Q: The target is a nucleotidyltransferase: MNWVVTGSLGFALQGVPVEPHDIDIQTDKEGAYEIERLFSEFVIKKVTFSSTEKIRSHFGALMIDGIKVEIMGDIQKKVNDEWEPPVDINRYKRFVQIEGMKIPVLDLEL

The starting binder is: MSKKSFRSKIAKQMKAARKAAKKMAKRIMKRRRREEEDEEDERDYEVIVEILALILLAIALRNLQ

Predicted structure:
């Protein structure tokens, strides 16, 4: 499965001293549905293709122990009134090694 | 706080988070009521542990301020 954690927790894992809040996960479409399947008992919003004016993705959400987990598959941004191709998370993925875990994060230094 | 000190703090919290995440992941996998284990079950378990550890770490870091 191809995924990264981003947002405040992603920043904290990369050494930024911020307080983490919700969990933000970026993945591809297939990964979004797979995470929904793995955590089916915690789903508060089923994965579906969702769009705002400037961002669209296969979006879903979980709630686990009071923490909201937002999942965005194949996130696309609108630039100059056109939708760009899905963000290639493999290009910007970085691993943080911590306590025997290898955590994929979205690189801060893009 | 320095980046090295903050990273050491995260590492300590992750150790506890990983242990608790493994316990929670076993319960999630058990609720699936699978009779046989296979490679997909082991991969599923690993992904569940990773995401749960992040959730537990977030909770722990919020409680340290």
């Amino acid at each position: 499965m191809n995924w990264v954690v981003t947002g405040s927790l992603g920043f904290a894992l990369q050494g930024v001293p911020v307080e983490p809040h919700d969990i933000d996960i970026q993945t591809d479409k297939e990964g979004a549905y797979e995470i929904e399947r793995l955590f089916s008992e915690f789903v508060i919003k089923k994965v579906t293709f969702s769009s705002t004016e400037k961002i669209r993705s296969h979006f879903g959400a979980l709630m686990i122990d009071g923490i909201k987990v937002e999942i965005m598959g194949d996130i696309q941004k609108k630039v100059n009134d056109e939708w760009e191709p899905p963000v290639d998370i493999n290009r910007y993925k970085r691993f943080v090694q911590i306590e025997g875990m290898k955590i994929p994060v979205l690189d801060l230094e893009l | 706080m320095s980046k090295k000190s903050f990273r050491s703090k995260i590492a300590k919290q992750m150790k506890a988070a990983r242990k608790a995440a493994k316990k929670m992941a076993k319960r999630i996998m058990k609720r699936r009521r699978r009779e046989e284990e296979d490679e997909e079950d082991e991969r599923d378990y690993e992904v569940i542990v990773e995401i749960l550890a992040l959730i537990l770490l977030a909770i722990a870091l919020r409680n340290l301020q």

How does it sit?

A: All structures and outcomes here are computed by a predictive model, not measured. The binder has two helices. The first lies against the target's Ala12 to Pro17 stretch and Ile98 to Met101. The second lays nonpolar side chains across target Trp3, Leu38, Phe39, Ile64 and Ile67. Binder Arg31 and Asp44 form salt bridges with target Glu41 and Arg37, respectively.

Q: Take methionine 14 to leucine with arginine 18 to valine. Met14 touches target Ile98, Glu99 and Met101; Arg18 hydrogen-bonds to Glu99's backbone. What is expected?

A: Binding is likely impaired. Leu14 loses Glu99, and Val18 cannot make the hydrogen bond. Either mutation could be responsible, and neither is kept.

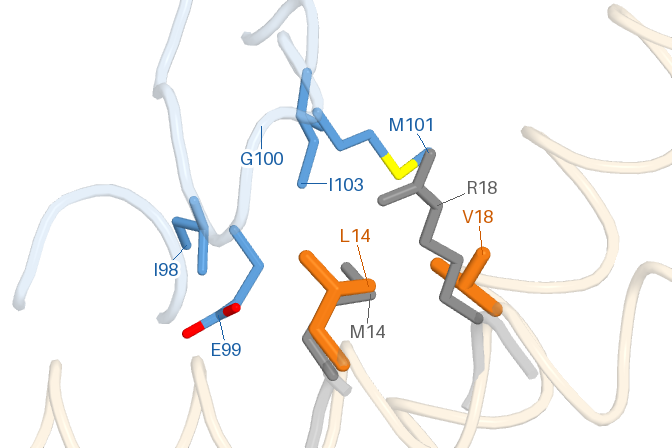
Methionine 14 to leucine and arginine 18 to valine near target Ile98 to Met101, with old side chains gray, new ones orange and target residues blue. In every panel, a dashed line is a polar contact in that particular model; some don't hold up in repeat predictions, and the text doesn't count them.

Q: Arg7 has no steady target contact. Does arginine 7 to methionine weaken or strengthen association?

A: It is predicted to strengthen it, becoming the running best. Met7 rests on target Leu13 and Gly15, which probably suit an uncharged, greasy chain.

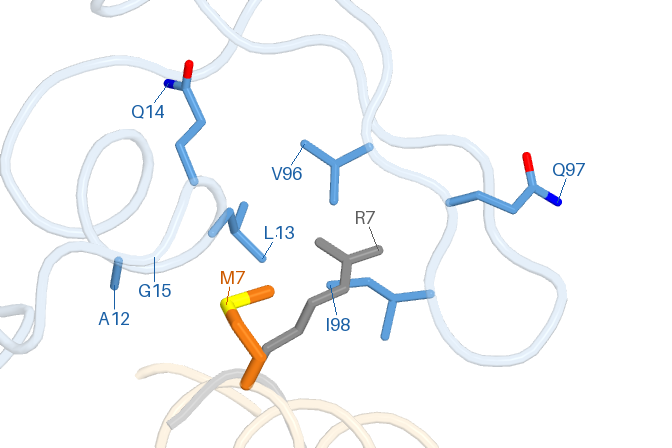
Arginine 7 to methionine near target Leu13 and Gly15.

Q: Arg32 grazes target Arg37 and Leu38. Does arginine 32 to lysine strengthen or weaken the complex?

A: Neither, as modelled, so Arg32 stays. Lys32 touches Leu38 and hydrogen-bonds to target Ser40 and Arg37's backbone, but such bonds may merely replace bonds to water.

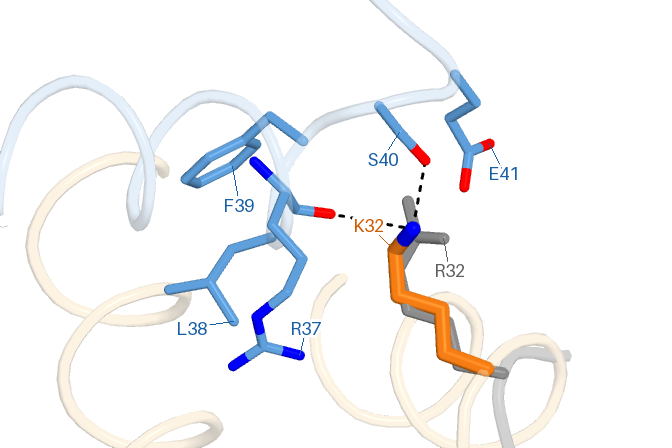
Arginine 32 to lysine near target Arg37, Leu38 and Ser40.

Q: What about arginine 31 to asparagine with arginine 62 to leucine? Arg31 pairs with target Glu41, and Arg62 now hydrogen-bonds to the backbone of target Pro20 and His21.

A: Binding is likely poorer than the running best's. Asn31 loses the salt bridge and Leu62 only brushes its loop. Either loss could matter, and both arginines stay.

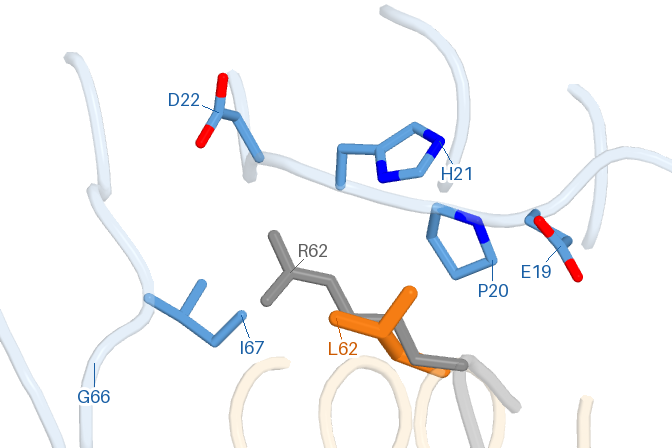
Arginine 62 to leucine near target Glu19, Pro20 and His21.

Q: Leu57 sits lightly against target Leu9 and Leu13. How does leucine 57 to phenylalanine affect association?

A: It is predicted to weaken it greatly and is dropped. Phe57 reaches target Ile98, while binder Phe6 loses target Ala12, Gly15 and Val16. The ring may be displacing the first helix.

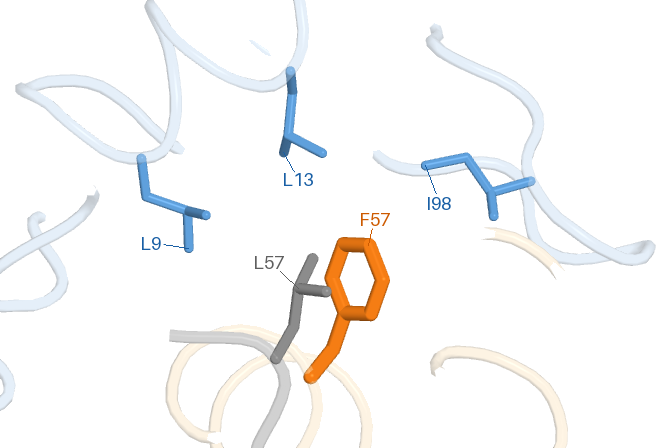
Leucine 57 to phenylalanine near target Leu9, Leu13 and Ile98.

Q: Leu61 lies on target Pro20. Does leucine 61 to methionine strengthen or weaken the complex?

A: The prediction is neither, so Leu61 stays. Methionine covers the same proline, apparently equally well.

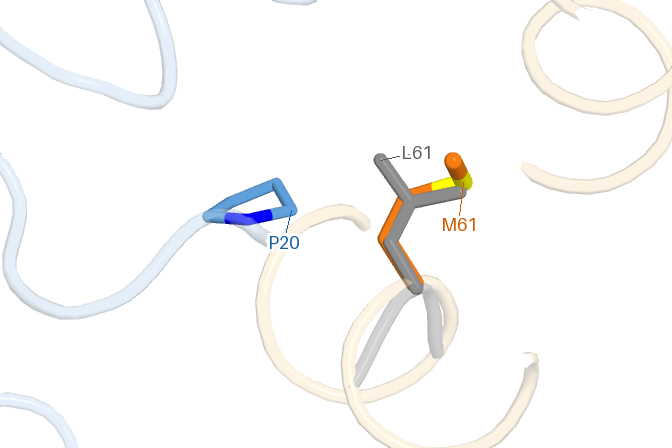
Leucine 61 to methionine beside target Pro20.

Q: Consider methionine 14 to histidine with aspartate 44 to valine. Met14 covers target Ile98, Glu99 and Met101; Asp44 pairs with target Arg37. What is the expected outcome?

A: Binding is likely much impaired, and the variant is dropped. It has no reliably predicted placement, so contacts cannot explain the result or separate the mutations.

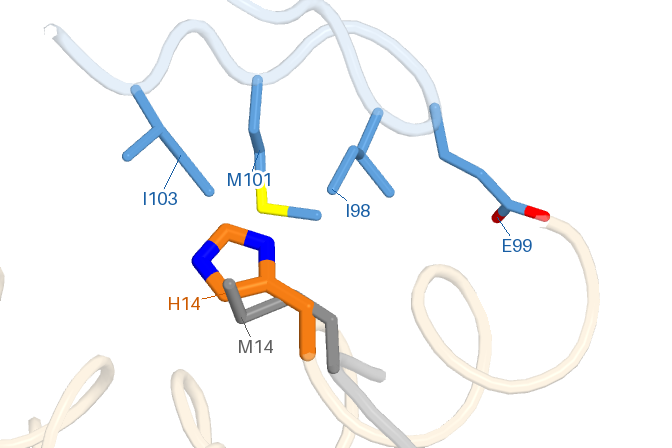
Methionine 14 to histidine near target Ile98, Glu99 and Met101.

Q: Does arginine 62 to isoleucine alone weaken or strengthen association? Arg62 bonds to the backbone of target Pro20 and His21.

A: It weakens the predicted association, so Arg62 stays. Ile62 touches both residues but, like leucine, offers no side-chain hydrogen bond. This loop seems to favor a donor.

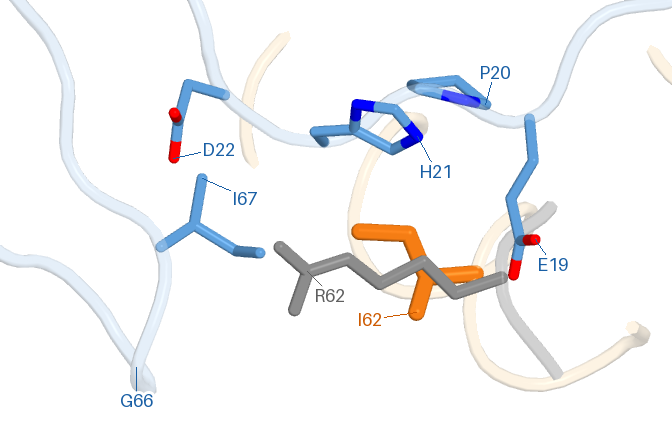
Arginine 62 to isoleucine near target Pro20 and His21.

Q: Ala11 skims target Ile98 and Glu99, and Leu56 skims target Asp65. What do alanine 11 to arginine and leucine 56 to phenylalanine do to the complex?

A: They strengthen it in the model, giving a new running best. Arg11 lies against Ile98, Phe56 still only skims Asp65, and binder Met24 gains target Phe42. Arginine's long stem may help, but neither mutation is tested alone.

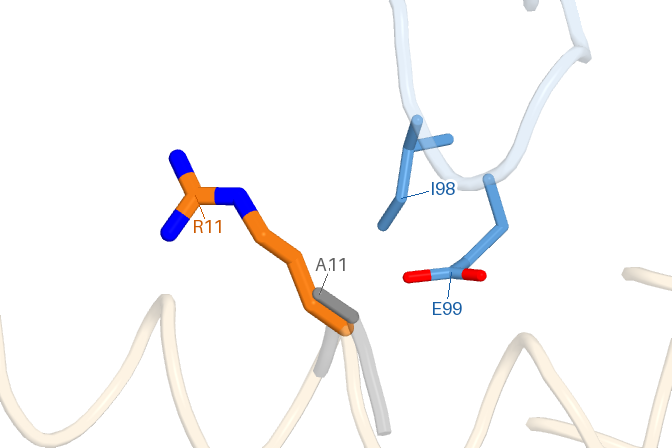
Alanine 11 to arginine near target Ile98 and Glu99.

Q: How does arginine 32 to lysine with glutamate 50 to threonine compare? Arg32 is near the like charge of target Arg37; Glu50 touches target Trp3 and Met101.

A: Binding is likely comparable, and neither is kept. Lys32 bonds to Arg37's backbone but remains near its charge. Thr50 keeps both contacts, suggesting they need no acid.

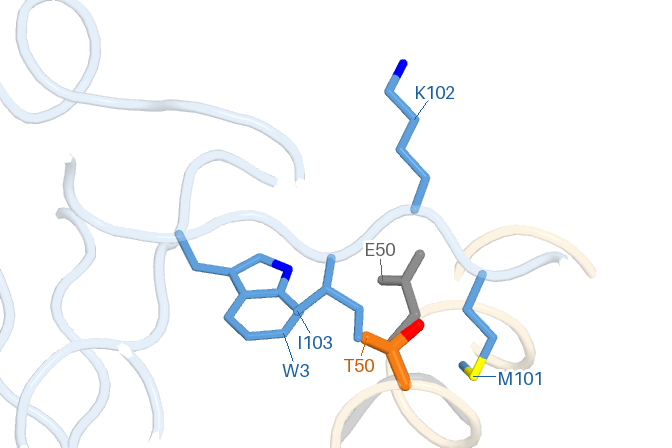
Glutamate 50 to threonine near target Trp3 and Met101.

Q: Val47 touches target Met1 and Leu38, while Ala58 grazes target Pro20, His21 and Ile67. Do valine 47 to phenylalanine and alanine 58 to valine weaken or strengthen association?

A: They are predicted to strengthen it, and both join the running best. Phe47 adds target Trp3, Ile35 and Phe39. Val58 settles against its three neighbors and reaches target Leu9 and Ile23. Both plausibly fill spare nonpolar space, though their shares are unknown.

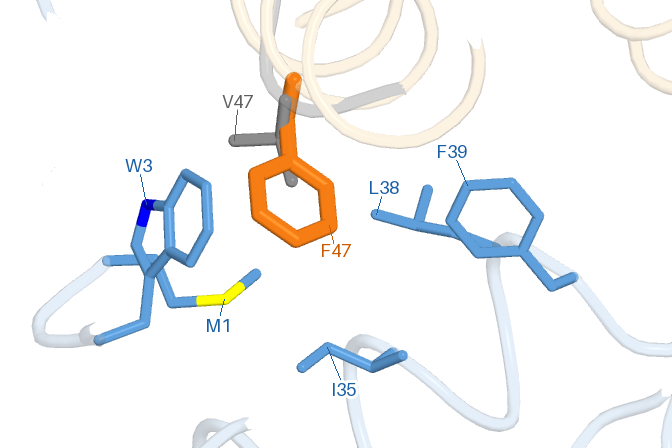
Valine 47 to phenylalanine among target Met1, Trp3, Ile35, Leu38 and Phe39.

Q: Arg18 bonds to target Glu99's backbone, and Arg32 is near target Arg37. Do arginine 18 to lysine and arginine 32 to lysine strengthen or weaken the complex?

A: Neither, by prediction, so both arginines stay. Lys18 preserves the hydrogen bond, and Lys32's bond to Arg37's backbone again brings no evident benefit.

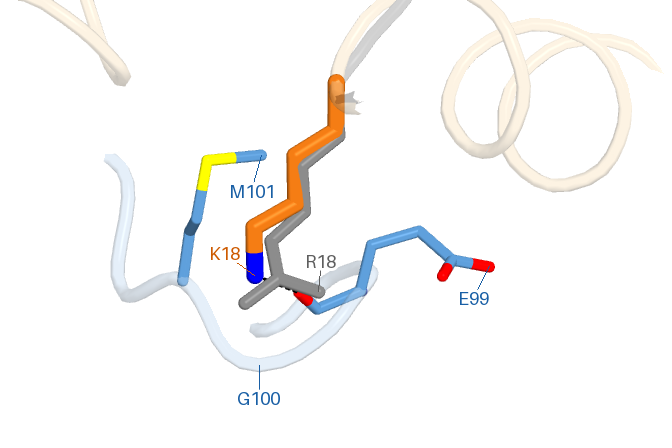
Arginine 18 to lysine near target Glu99 and Met101.

Q: What is expected of methionine 14 to glutamate with isoleucine 48 to leucine? Met14 covers target Ile98, Glu99 and Met101; Ile48 touches target Phe39.

A: Binding is likely far poorer, and both are discarded. Leu48 keeps Phe39, but Glu14 loses Met101 and brings negative charge near Glu99. That makes glutamate the likelier cause, though it isn't isolated.

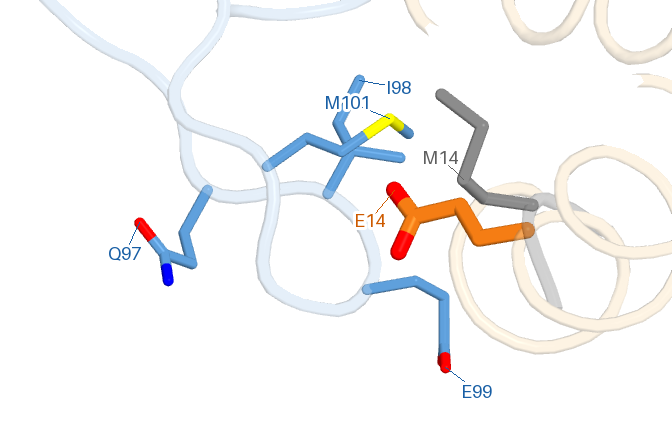
Methionine 14 to glutamate near target Ile98, Glu99 and Met101.

Q: Arg18 meets target Glu99 and Met101. Does arginine 18 to lysine alone alter association?

A: No real change is predicted, so Arg18 stays. Lysine keeps the backbone bond and Met101, suggesting that either long donor serves.

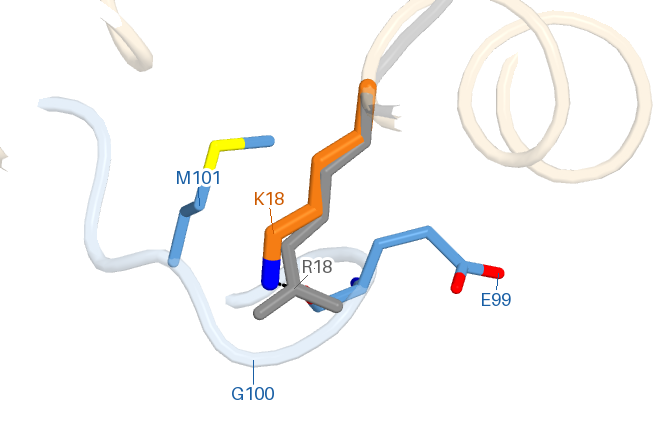
Arginine 18 to lysine beside target Glu99, Gly100 and Met101.

Q: Ile55 nestles against target Ile23, Ile64 and Ile67. Does isoleucine 55 to valine strengthen or weaken the complex?

A: Neither, in the model, and Ile55 stays. Valine reaches all three, so the extra carbon seems dispensable.

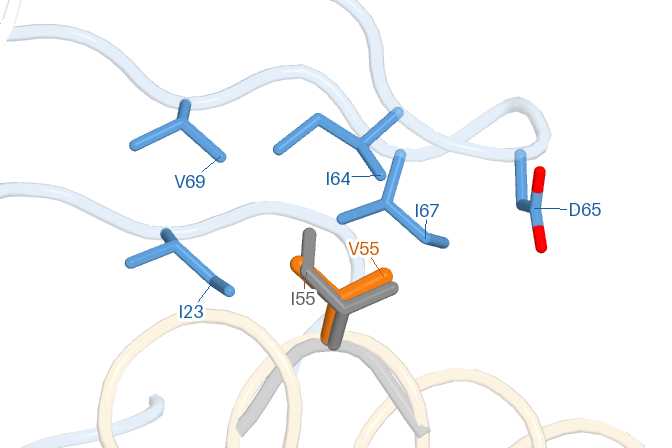
Isoleucine 55 to valine among target Ile23, Ile64 and Ile67.

Q: How does alanine 53 to threonine with isoleucine 55 to valine compare? Ala53 touches target Met101, and Ile55 those three isoleucines.

A: Binding is likely similar, and neither is adopted. Both positions keep their partners, so there appears to be room for threonine beside Met101.

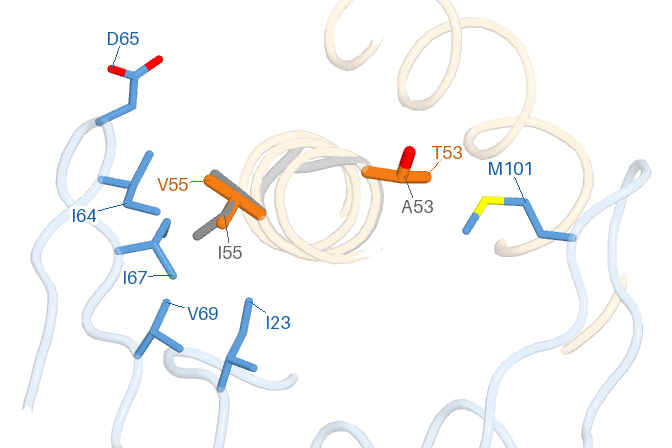
Isoleucine 55 to valine and alanine 53 to threonine near target Ile23, Ile64, Ile67 and Met101.

Q: Arg32 still lies near target Arg37. Does arginine 32 to lysine alone weaken or strengthen association in this running best?

A: It is predicted to do neither and isn't kept. Lys32 bonds to Arg37's backbone and touches target Leu38, but these contacts seem to count for little.

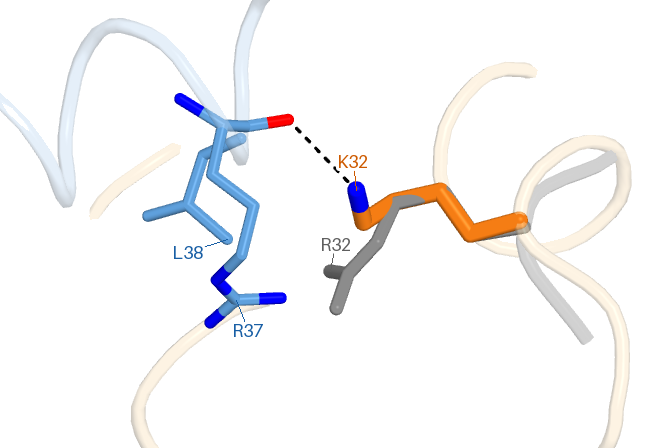
Arginine 32 to lysine near target Arg37 and Leu38.

Q: Asp44 pairs with target Arg37, and Leu54 touches target Trp3, Leu9 and Ile103. What do aspartate 44 to asparagine and leucine 54 to phenylalanine do to the complex?

A: They weaken the modelled complex and are dropped. Asn44 loses the salt bridge. Phe54 adds target Val5 and Ile23, while binder Ile51 loses Trp3. Lost charge pairing or crowding could be responsible.

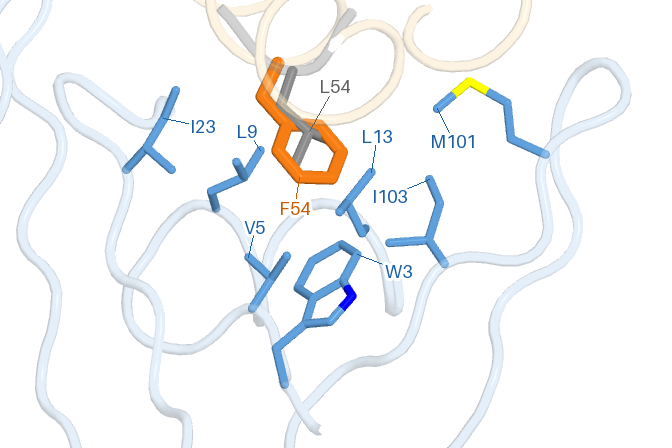
Leucine 54 to phenylalanine near target Trp3, Val5, Leu9, Ile23 and Ile103.

Q: Ile55 contacts target Ile23, Ile64 and Ile67. What is expected of isoleucine 55 to threonine?

A: Binding is likely comparable, so Ile55 stays. Thr55 loses Ile23 but keeps the others, which apparently suffice.

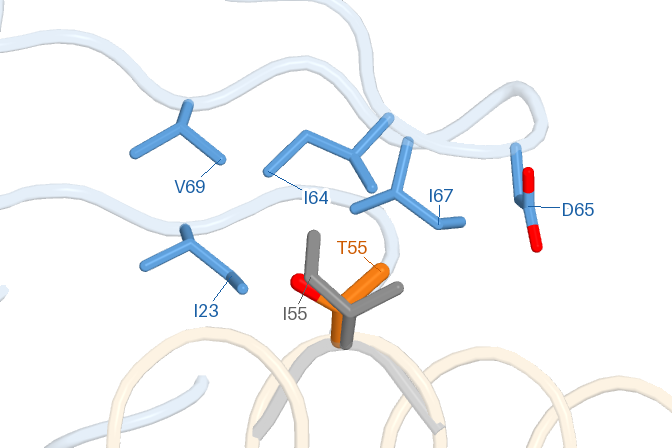
Isoleucine 55 to threonine among target Ile23, Ile64 and Ile67.

Q: Which design is best overall?

A: The one carrying Met7, Arg11, Phe47, Phe56 and Val58. It has a confidently modelled interface and is predicted to bind far better than the start.

Its sequence is: MSKKSFMSKIRKQMKAARKAAKKMAKRIMKRRRREEEDEEDERDYEFIVEILALIFLVIALRNLQ

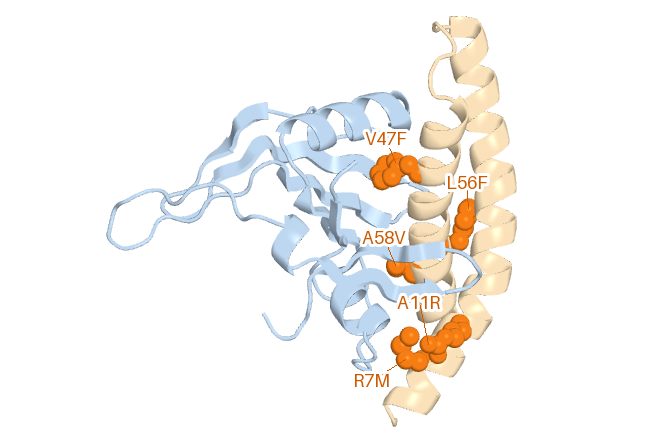
The final complex, with the target pale blue, the binder pale orange and side chains that differ from the start as orange spheres.

Q: What does this target want from a binder?

A: The predictions favor broad nonpolar coverage. On the second helix, that means an aromatic at 47 against target Trp3 and Phe39, together with valine at 58 near target Ile23, and aliphatic residues at 48, 51, 52 and 54. On the first, it means Phe6 and Met7 along target Ala12 to Pro17, with Arg11 and Met14 on target Ile98.

They also favor keeping long hydrogen-bond donors at binder 18 and 62, although Arg62 has no steady contact in the final model. The salt bridges of binder Arg31 and Asp44 and the packing of Met14 look worth preserving, with the caveat that each is only changed alongside another mutation. Binder positions 32, 50, 53, 55 and 61 tolerate the substitutions tried.

The predictions disfavor a bulky ring at binder 57, a purely nonpolar side chain at 62 and, probably, an acid at 14 beside target Glu99.